# Fitting a nanobody around a phenylalanine of Llan_1459

A phenylalanine on a helix sat in the middle of the modelled binding site on UPF0235 protein Llan_1459, from Legionella. A histidine and a lysine lay on the same helix, with the target's N-terminal loop nearby. Every gain, loss and tie described here was estimated by computer rather than measured, as was every structure.

Target sequence: MSCPSWLKRAPRQLQLEVKIKPGAKENKISLDSSGGLQISLQARPEDGKANKMLIQYLSKYLKVTQKQMSILRGATSRTKLLGIDSNDAEQERLVHLLFKVKQINYKT

Starting nanobody: QVQLQESGGGLVQAGGSLRLSCAASGSNGIINGMGWYRQAPGKQREFVAISNIIYGYIAGSVKGRFTISRDNAKNTVYLQMNSLEPEDTAVYYCNVYYGDEDYWGQGTQVTVSA

This is the structural model for those sequences.
Amino acid sequence: MSCPSWLKRAPRQLQLEVKIKPGAKENKISLDSSGGLQISLQARPEDGKANKMLIQYLSKYLKVTQKQMSILRGATSRTKLLGIDSNDAEQERLVHLLFKVKQINYKT
Amino acid sequence: QVQLQESGGGLVQAGGSLRLSCAASGSNGIINGMGWYRQAPGKQREFVAISNIIYGYIAGSVKGRFTISRDNAKNTVYLQMNSLEPEDTAVYYCNVYYGDEDYWGQGTQVTVSA
């Protein structure tokens, strides 16, 4: 089985490529039909509110501090590269949590 | 309730191979995460490998020697362990994530002799 393309381990940092769906009814992490990592956010796509909500939601889900997280690329884009400051053991814990994320049913 | 049946542990000489299996029953849907942890005497439980329906991930300490696979029709996860070393000696635990809960197997002993 292959490793997901949206997950990269770097020295002292786990990197995640995420697709943002703003204006959703609830904050939710999921895999899309192609296996991409998707995060739905209640915030509308304007002026950094979605970015703040993204960091708040995902840090709580992954049980890391907000200070550990940064947006490395795509701050104004719906496709973002996130960094999570983490040692090797913490990166393995984060991978475990990310592999529990459910895939969206695509039958339509 | 999900029930887990682990198998495939035992005694093997260094350089040998074992294949662990964990079959999950009692689910009424897709089991998201299935994986393996291990615990050596006097140590904390350590992540080994995990899979979901699409992807697998192997801990860095065993990458290149261990592989994970699953049979979704049987809700069964496998851990192929090659080039075993005495440091791999541990109780290996199956972990299954279903219905927003983690389920743990009773564990199977793997012993690697020099």
């Amino acid at each position: 089985m292959s490793c997901p393309s949206w997950l990269k381990r770097a020295p002292r940092q786990l990197q995640l490529e995420v697709k943002i769906k703003p204006g959703a009814k609830e904050n939710k992490i999921s895999l899309d039909s192609s296996g991409g990592l998707q995060i739905s956010l209640q915030a509308r796509p304007e002026d950094g509110k979605a970015n703040k909500m993204l960091i708040q939601y995902l840090s709580k889900y992954l049980k890391v501090t907000q200070k550990q997280m940064s947006i490395l690329r795509g701050a104004t884009s719906r496709t973002k590269l996130l960094g999570i400051d983490s040692n090797d053991a913490e990166q393995e814990r984060l991978v475990h949590l990310l592999f529990k994320v459910k895939q969206i049913n695509y039958k339509t | 309730q999900v029930q887990l049946q682990e198998s495939g542990g035992g005694l093997v000489q260094a350089g040998g191979s074992l294949r662990l299996s964990c079959a999950a029953s009692g689910s009424n849907g897709i089991i998201n995460g299935m994986g393996w942890y291990r615990q050596a005497p006097g140590k904390q439980r350590e992540f080994v490998a995990i899979s979901n329906i699409i992807y697998g991930y192997i801990a860095g300490s065993v990458k290149g020697r261990f592989t994970i696979s699953r049979d979704n029709a049987k809700n069964t996860v496998y851990l192929q362990m090659n080039s075993l070393e005495p440091e791999d000696t541990a109780v290996y635990y199956c972990n299954v994530y279903y219905g927003d809960e983690d389920y743990w197997g009773q564990g199977t002993q793997v012993t690697v002799s020099a």

That phenylalanine was F99, and the nanobody's CDR2 surrounded it with I50, N52, Y55 and Y57 (numbered sequentially, not by an antibody scheme). Each mutant was built from and compared with the current lead, initially the starting nanobody.

## CDR2 around the target's F99

The first mutant combined I54L and Y57V. I54 had rested against target Q103, while Y57 had lain across the target's C3, R9, V95 and F99 and hydrogen-bonded to R9. The pair was predicted to diminish binding sharply, and no reliable complex emerged. Valine has neither the reach nor the hydroxyl of tyrosine, a plausible cause, although this mutant alone could not separate the two changes.

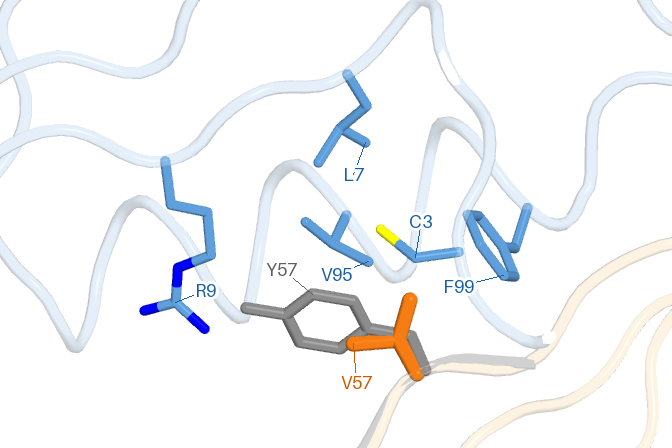
Y57V is shown with the old side chain in gray, the new one in orange, and target C3, L7, R9, V95 and F99 in blue. Only one of the repeated predictions is pictured each time, with dashes for its possible hydrogen bonds; only those that persist from model to model count as bonds in the text.

Next came I50W and N52L. Both original residues had touched target F99, and I50 had also met target H96. This mutant fell far behind in the prediction and could not be placed on the target with confidence. Tryptophan may have been too bulky to lie against the helix, and leucine, though close to asparagine in size, removed a polar amide.

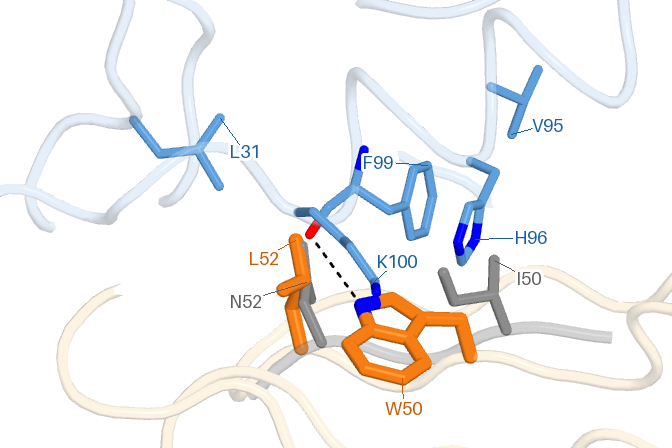
I50W and N52L appear beside target L31, V95, H96, F99 and K100.

S51A and N52D altered a serine that had leaned on target M1 and the same asparagine beside target F99. The result was predicted to bind more weakly. Both new residues kept those contacts, but elsewhere the nanobody's N32 lost its hydrogen bond to the backbone of target K100, and its Y55 lost both its contact with target W6 and its bond to the backbone of target G35. A negative charge in greasy surroundings may have unsettled the fit, though S51A could also have contributed.

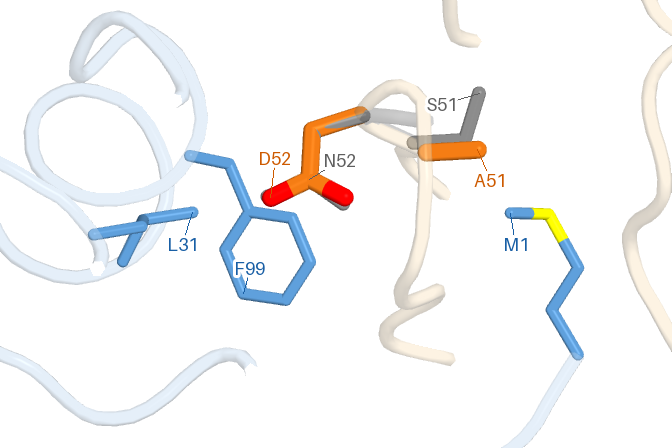
N52D and S51A are drawn with target M1, L31 and F99.

G56S was paired with A59Y. G56 had made a backbone-to-backbone hydrogen bond with target S2, whereas A59 had only grazed target E92. The mutant underperformed in silico, and its position on the target was uncertain. Glycine permits backbone angles that other residues resist, so serine may have strained the loop. Alternatively, the tyrosine may have lacked room.

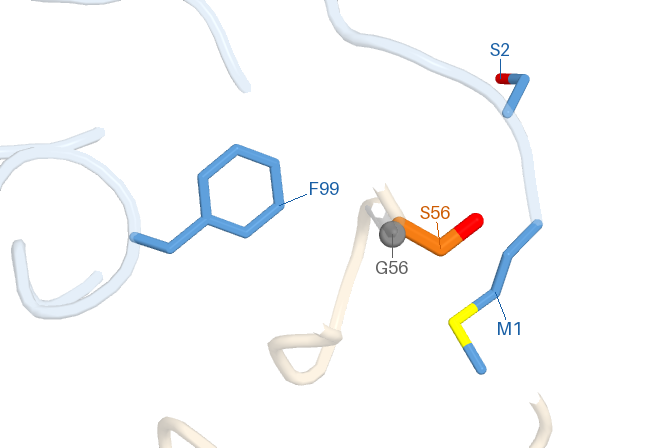
G56S is shown near target M1, S2 and F99.

## The target helix and its neighboring loops

Y57M and Y97P replaced two nanobody tyrosines, the first spanning target R9 and F99 and the second, in CDR3, lying against target K100. Predicted binding dropped steeply, leaving no trustworthy structure to inspect. Methionine could not have reproduced the hydroxyl's bond to R9, and proline may have distorted the CDR3 backbone.

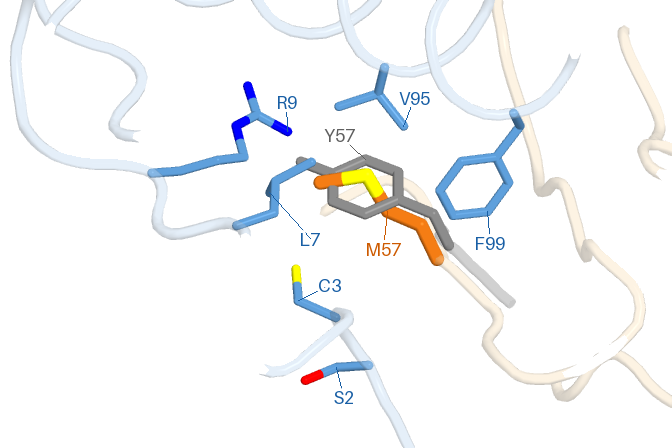
Y57M appears among target S2, C3, L7, R9, V95 and F99.

Another mutant joined I30G to I54L. I30, in CDR1, had made no lasting contact with the target, and I54 had touched target Q103. The prediction was essentially unchanged, so the current lead stayed. G30 likewise found no steady partner, and L54 brushed the target's M1, L31, G35 and Q103. Leucine thus seemed tolerable at position 54, which pointed to Y57V as the likelier problem in the first mutant.

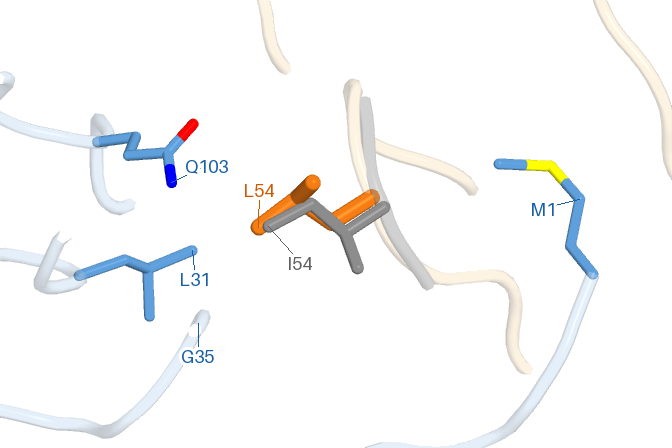
I54L is drawn with target M1, L31, G35 and Q103.

Y57I and D102Q exchanged the tyrosine bonded to target R9 and a CDR3 aspartate that had formed a salt bridge with target K100. Together they were predicted to diminish binding greatly. No dependable arrangement of the two proteins was found. Isoleucine retained hydrophobicity without the ring or hydroxyl, and glutamine retained polarity without the charge, so either could have been costly.

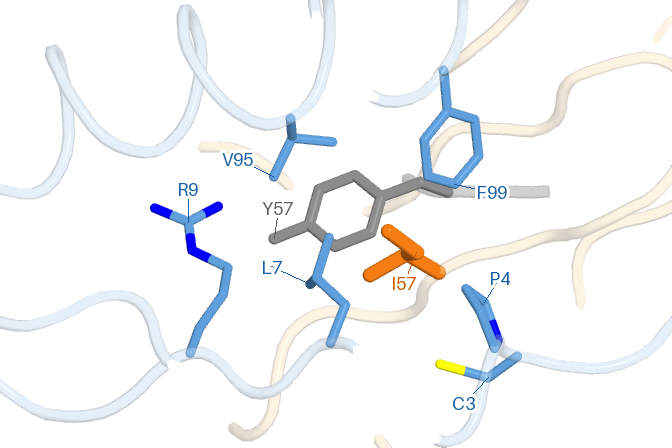
Y57I is shown against target C3, P4, L7, R9, V95 and F99.

N32L and Y55F each altered a partner of the target's backbone. N32 had bonded to target K100, and Y55 had bonded to target G35 while nestling among P4, W6, G35 and F99. This mutant came out level in the prediction and was not kept. Both hydrogen bonds disappeared, but L32 settled against target K102 and Y106, and F55 still met target P4, G35 and F99. New packing may have offset the lost bonds, and the hydroxyl at position 55 appeared dispensable in this combination.

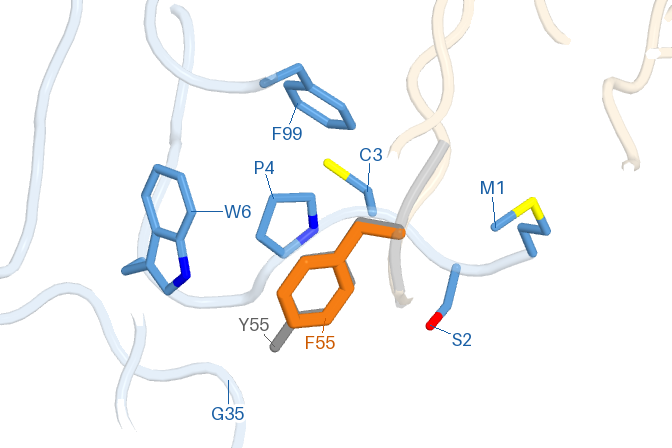
Y55F appears with target residues including P4, W6, G35 and F99.

Y57I was then combined with Y97W, changing the rings that had covered target V95 and F99 in one case and target K100 in the other. The mutant underperformed by a wide margin in silico and gave no credible complex. Losing Y57 was the feature it shared with several earlier steep declines, so little could be concluded about the tryptophan.

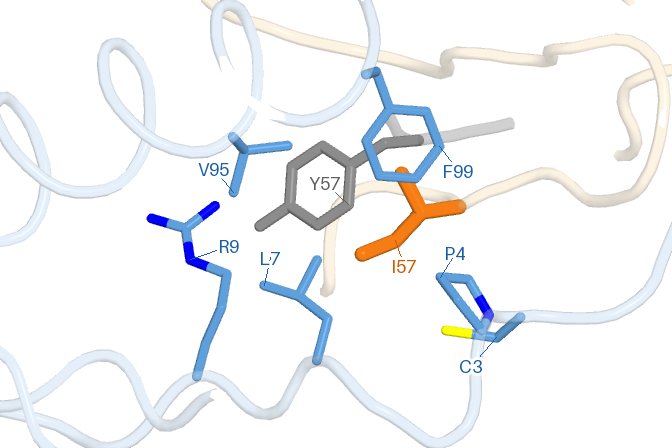
Y57I is drawn beside target C3, P4, L7, R9, V95 and F99.

## CDR3 and the tip of CDR2

I53V shortened a residue that had just reached target M1, and Y97D replaced the ring against target K100 with a small acid. This mutant was predicted to bind much more tightly and became the current lead. V53 still skimmed M1, and D97 still lay against K100. A carboxylate near the target's K100 and K102 probably improved the electrostatic match, although D97 formed no salt bridge in the model. The contacts alone did not explain so large a gain, and neither change was tested separately.

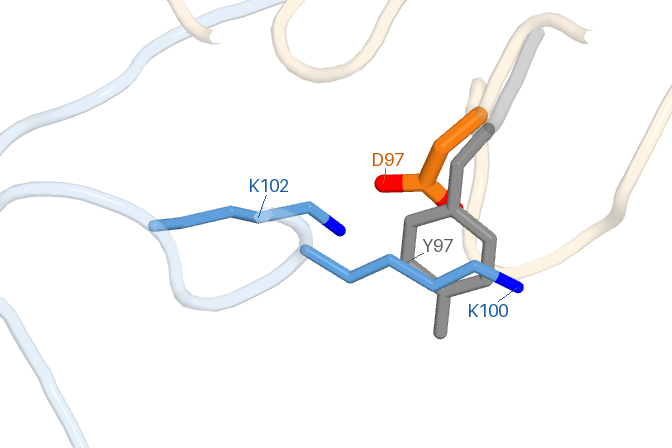
Y97D is shown with target K100 and K102.

On that background, I54L was tried with Y98G. I54 had by then been in only light contact with the target's M1, L31, G35 and Q103, as had Y98 with target T108. The pair came out ahead in the prediction, and both changes were carried forward. L54 kept the same faint contacts and G98 had no steady ones. Elsewhere, the nanobody's Y57 reached target L7 and its D102 hydrogen-bonded to target H96, while its Y55 left target C3. Because I54L had earlier been part of a neutral mutant, glycine may have helped by letting CDR3 resettle, but the background had changed too.

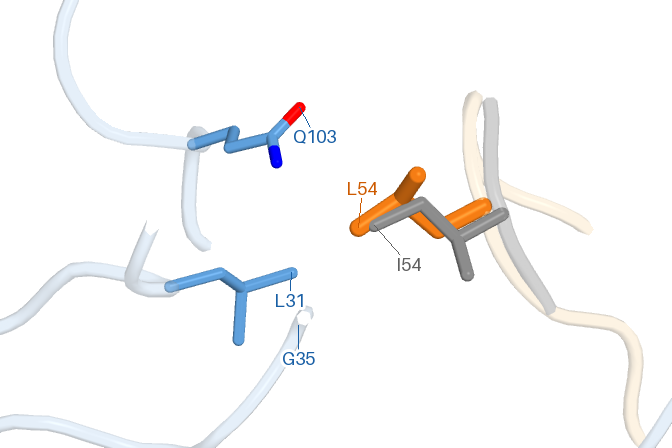
I54L appears next to target L31, G35 and Q103.

## CDR1 and CDR2 along the helix and tail

N28G and N52Y changed a CDR1 residue that had grazed target T108 and the asparagine beside target F99. The mutant was predicted to bind far more weakly than the current lead, with no well-defined placement. A tyrosine ring may have crowded F99, although added flexibility in CDR1 could not be excluded as a cause.

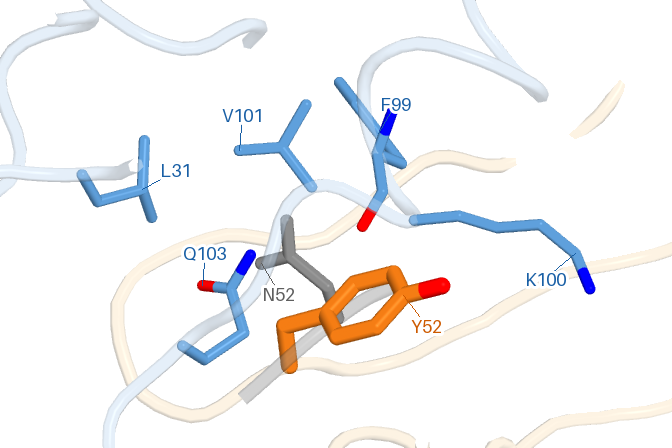
N52Y is drawn among target L31, F99, K100, V101 and Q103.

I50V trimmed the side chain against target H96 and F99, while Y55W enlarged the ring among target P4, W6, G35 and F99. In silico, this combination underperformed severely, and its binding geometry remained unresolved. Valine may have left a gap over the helix, or tryptophan may have overfilled a space that had accepted both tyrosine and phenylalanine.

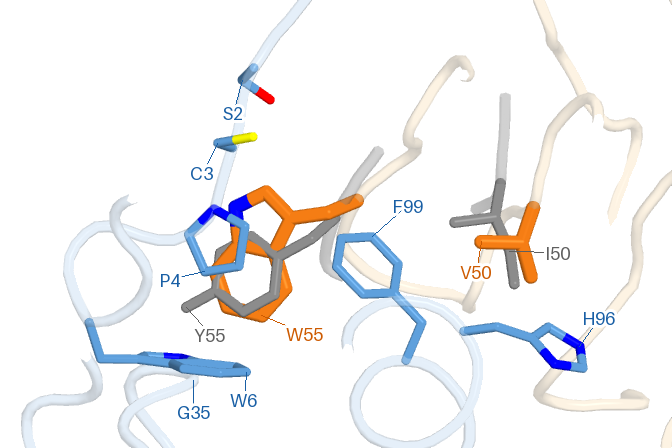
Y55W and I50V are shown with target residues including P4, W6, G35, H96 and F99.

N28H and G33A both lay in CDR1, where N28 had lightly touched target T108 and G33 had lightly touched target F99. The changes were predicted to boost binding, and this mutant became the current lead. H28 remained at the fringe by T108, but A33 packed against target K100. The hydrogen bond from CDR3 to target H96 also passed from D102 to N95. Alanine's methyl group may have filled a small gap or steadied the loop, though its effect was not isolated from that of the histidine.

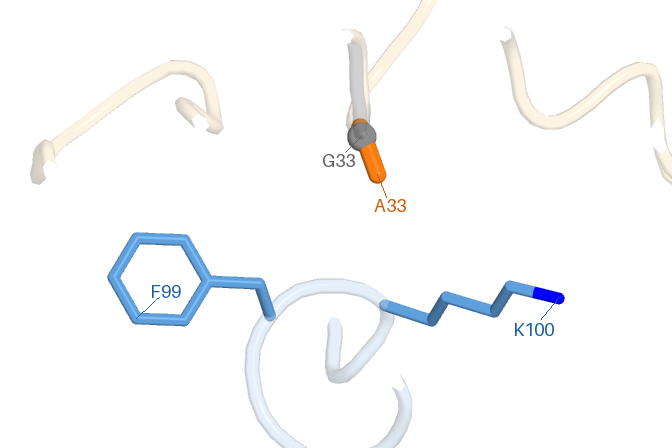
G33A appears beside target F99 and K100.

S51T and Y57L altered the serine against target M1 and the tyrosine across target C3, R9, V95 and F99. The mutant finished far behind in the prediction. L57 held on to V95 and F99 but lost C3 and R9, and T51 only brushed M1 and F99. The nanobody also lost hydrogen bonds from G56 to the backbone of target C3 and from N95 to target H96, although its Y55 regained C3 and its D102 regained H96. Leucine apparently covered the greasy patch without tying in the target's N-terminal segment, a shortfall that would also fit valine, methionine and isoleucine.

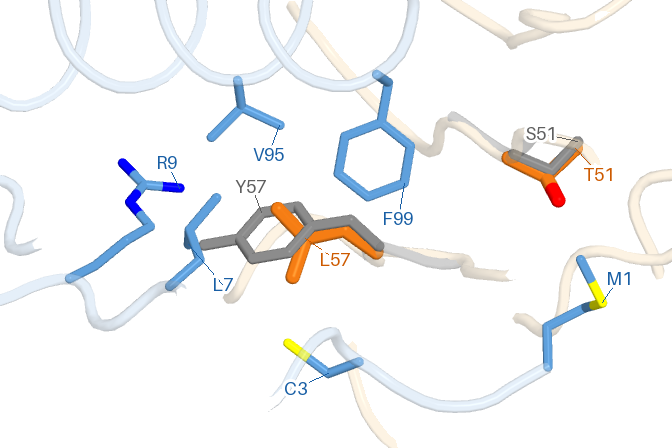
Y57L and S51T are drawn with target M1, C3, L7, R9, V95 and F99.

H28T and I31V changed residues that had skimmed T108 and Y106, respectively, in the target's tail. Predicted binding stayed about the same, and the current lead was retained. The new side chains made the same glancing contacts, while the nanobody's N32 lost a hydrogen bond to the backbone of target V101. Both positions were probably too peripheral for these substitutions to matter much.

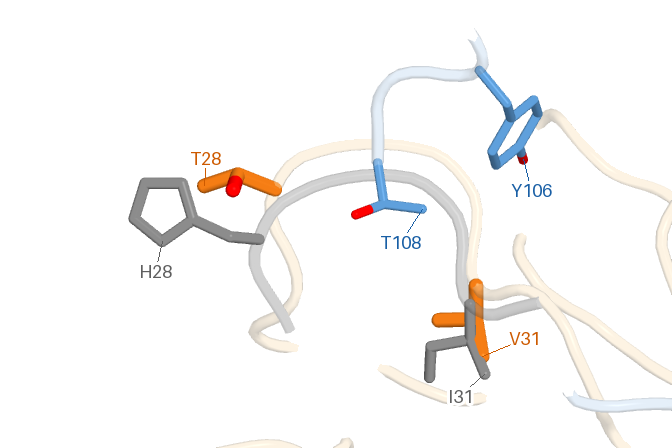
H28T and I31V are shown near target Y106 and T108.

A33Q lengthened the residue against target K100, and N52V replaced an asparagine that by then both touched target F99 and hydrogen-bonded to its backbone. The pair was predicted to diminish binding drastically and yielded no convincing complex. Glutamine may not have fitted where alanine had, and a valine side chain could not supply the hydrogen bond. Together with the leucine, aspartate and tyrosine mutants, this suggested that position 52 suited a small, neutral, polar residue.

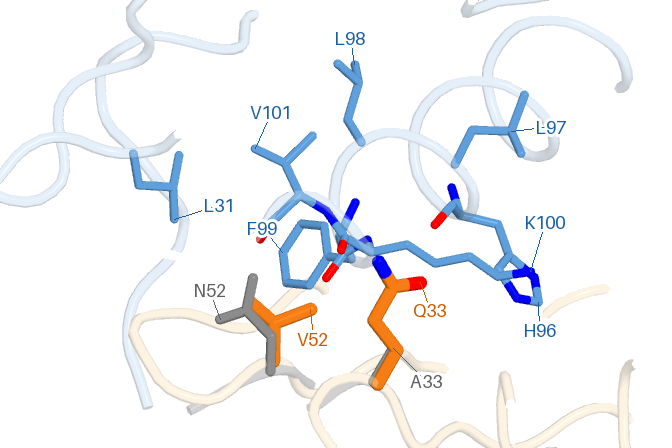
A33Q and N52V are overlaid on the earlier design's pose, with target residues including H96, F99, K100 and V101.

## The whole interface

The best design carried N28H, G33A, I53V, I54L, Y97D and Y98G. It was predicted to bind far more tightly than the starting nanobody, and its interface was modelled with confidence.

Final nanobody: QVQLQESGGGLVQAGGSLRLSCAASGSHGIINAMGWYRQAPGKQREFVAISNVLYGYIAGSVKGRFTISRDNAKNTVYLQMNSLEPEDTAVYYCNVDGGDEDYWGQGTQVTVSA

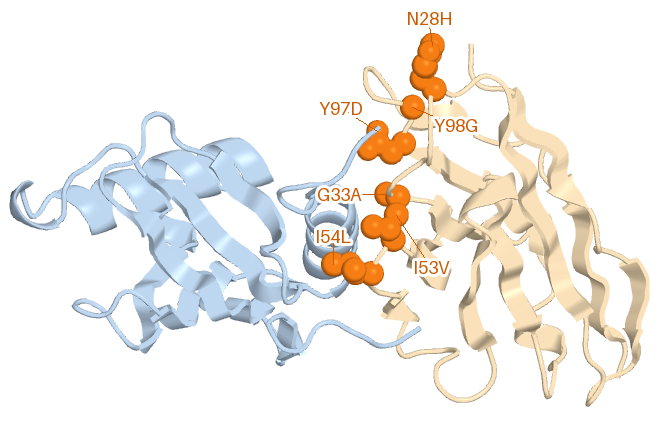
The final complex is shown with the target in pale blue, the nanobody in pale orange and the side chains that differ from the start as orange spheres.

## What the target asked of a binder

The predictions favored a close-fitting CDR2 around target F99: a medium-sized hydrophobe at 50, asparagine at 52, a single aromatic ring at 55, glycine at 56 against the target's N-terminal backbone, and tyrosine at 57 reaching to target R9. The case for Y57 was strongest, since every mutant lacking it fell far behind, although all changes were tested in pairs. Framework residues Y37, F47 and R70 met target H96, E92 and M1, respectively, but were never varied.

Around target K100, the predictions favored designs with aspartates at 97 and 102, alanine at 33 and glycine nearby at 98. Positions 28, 30, 31 and 54 appeared more forgiving, and position 32 seemed able to trade hydrogen bonds for packing. On this computed evidence, the things to avoid were aliphatic replacements for Y57, larger rings at 50, 52 or 55, and a charged or purely greasy side chain in place of N52.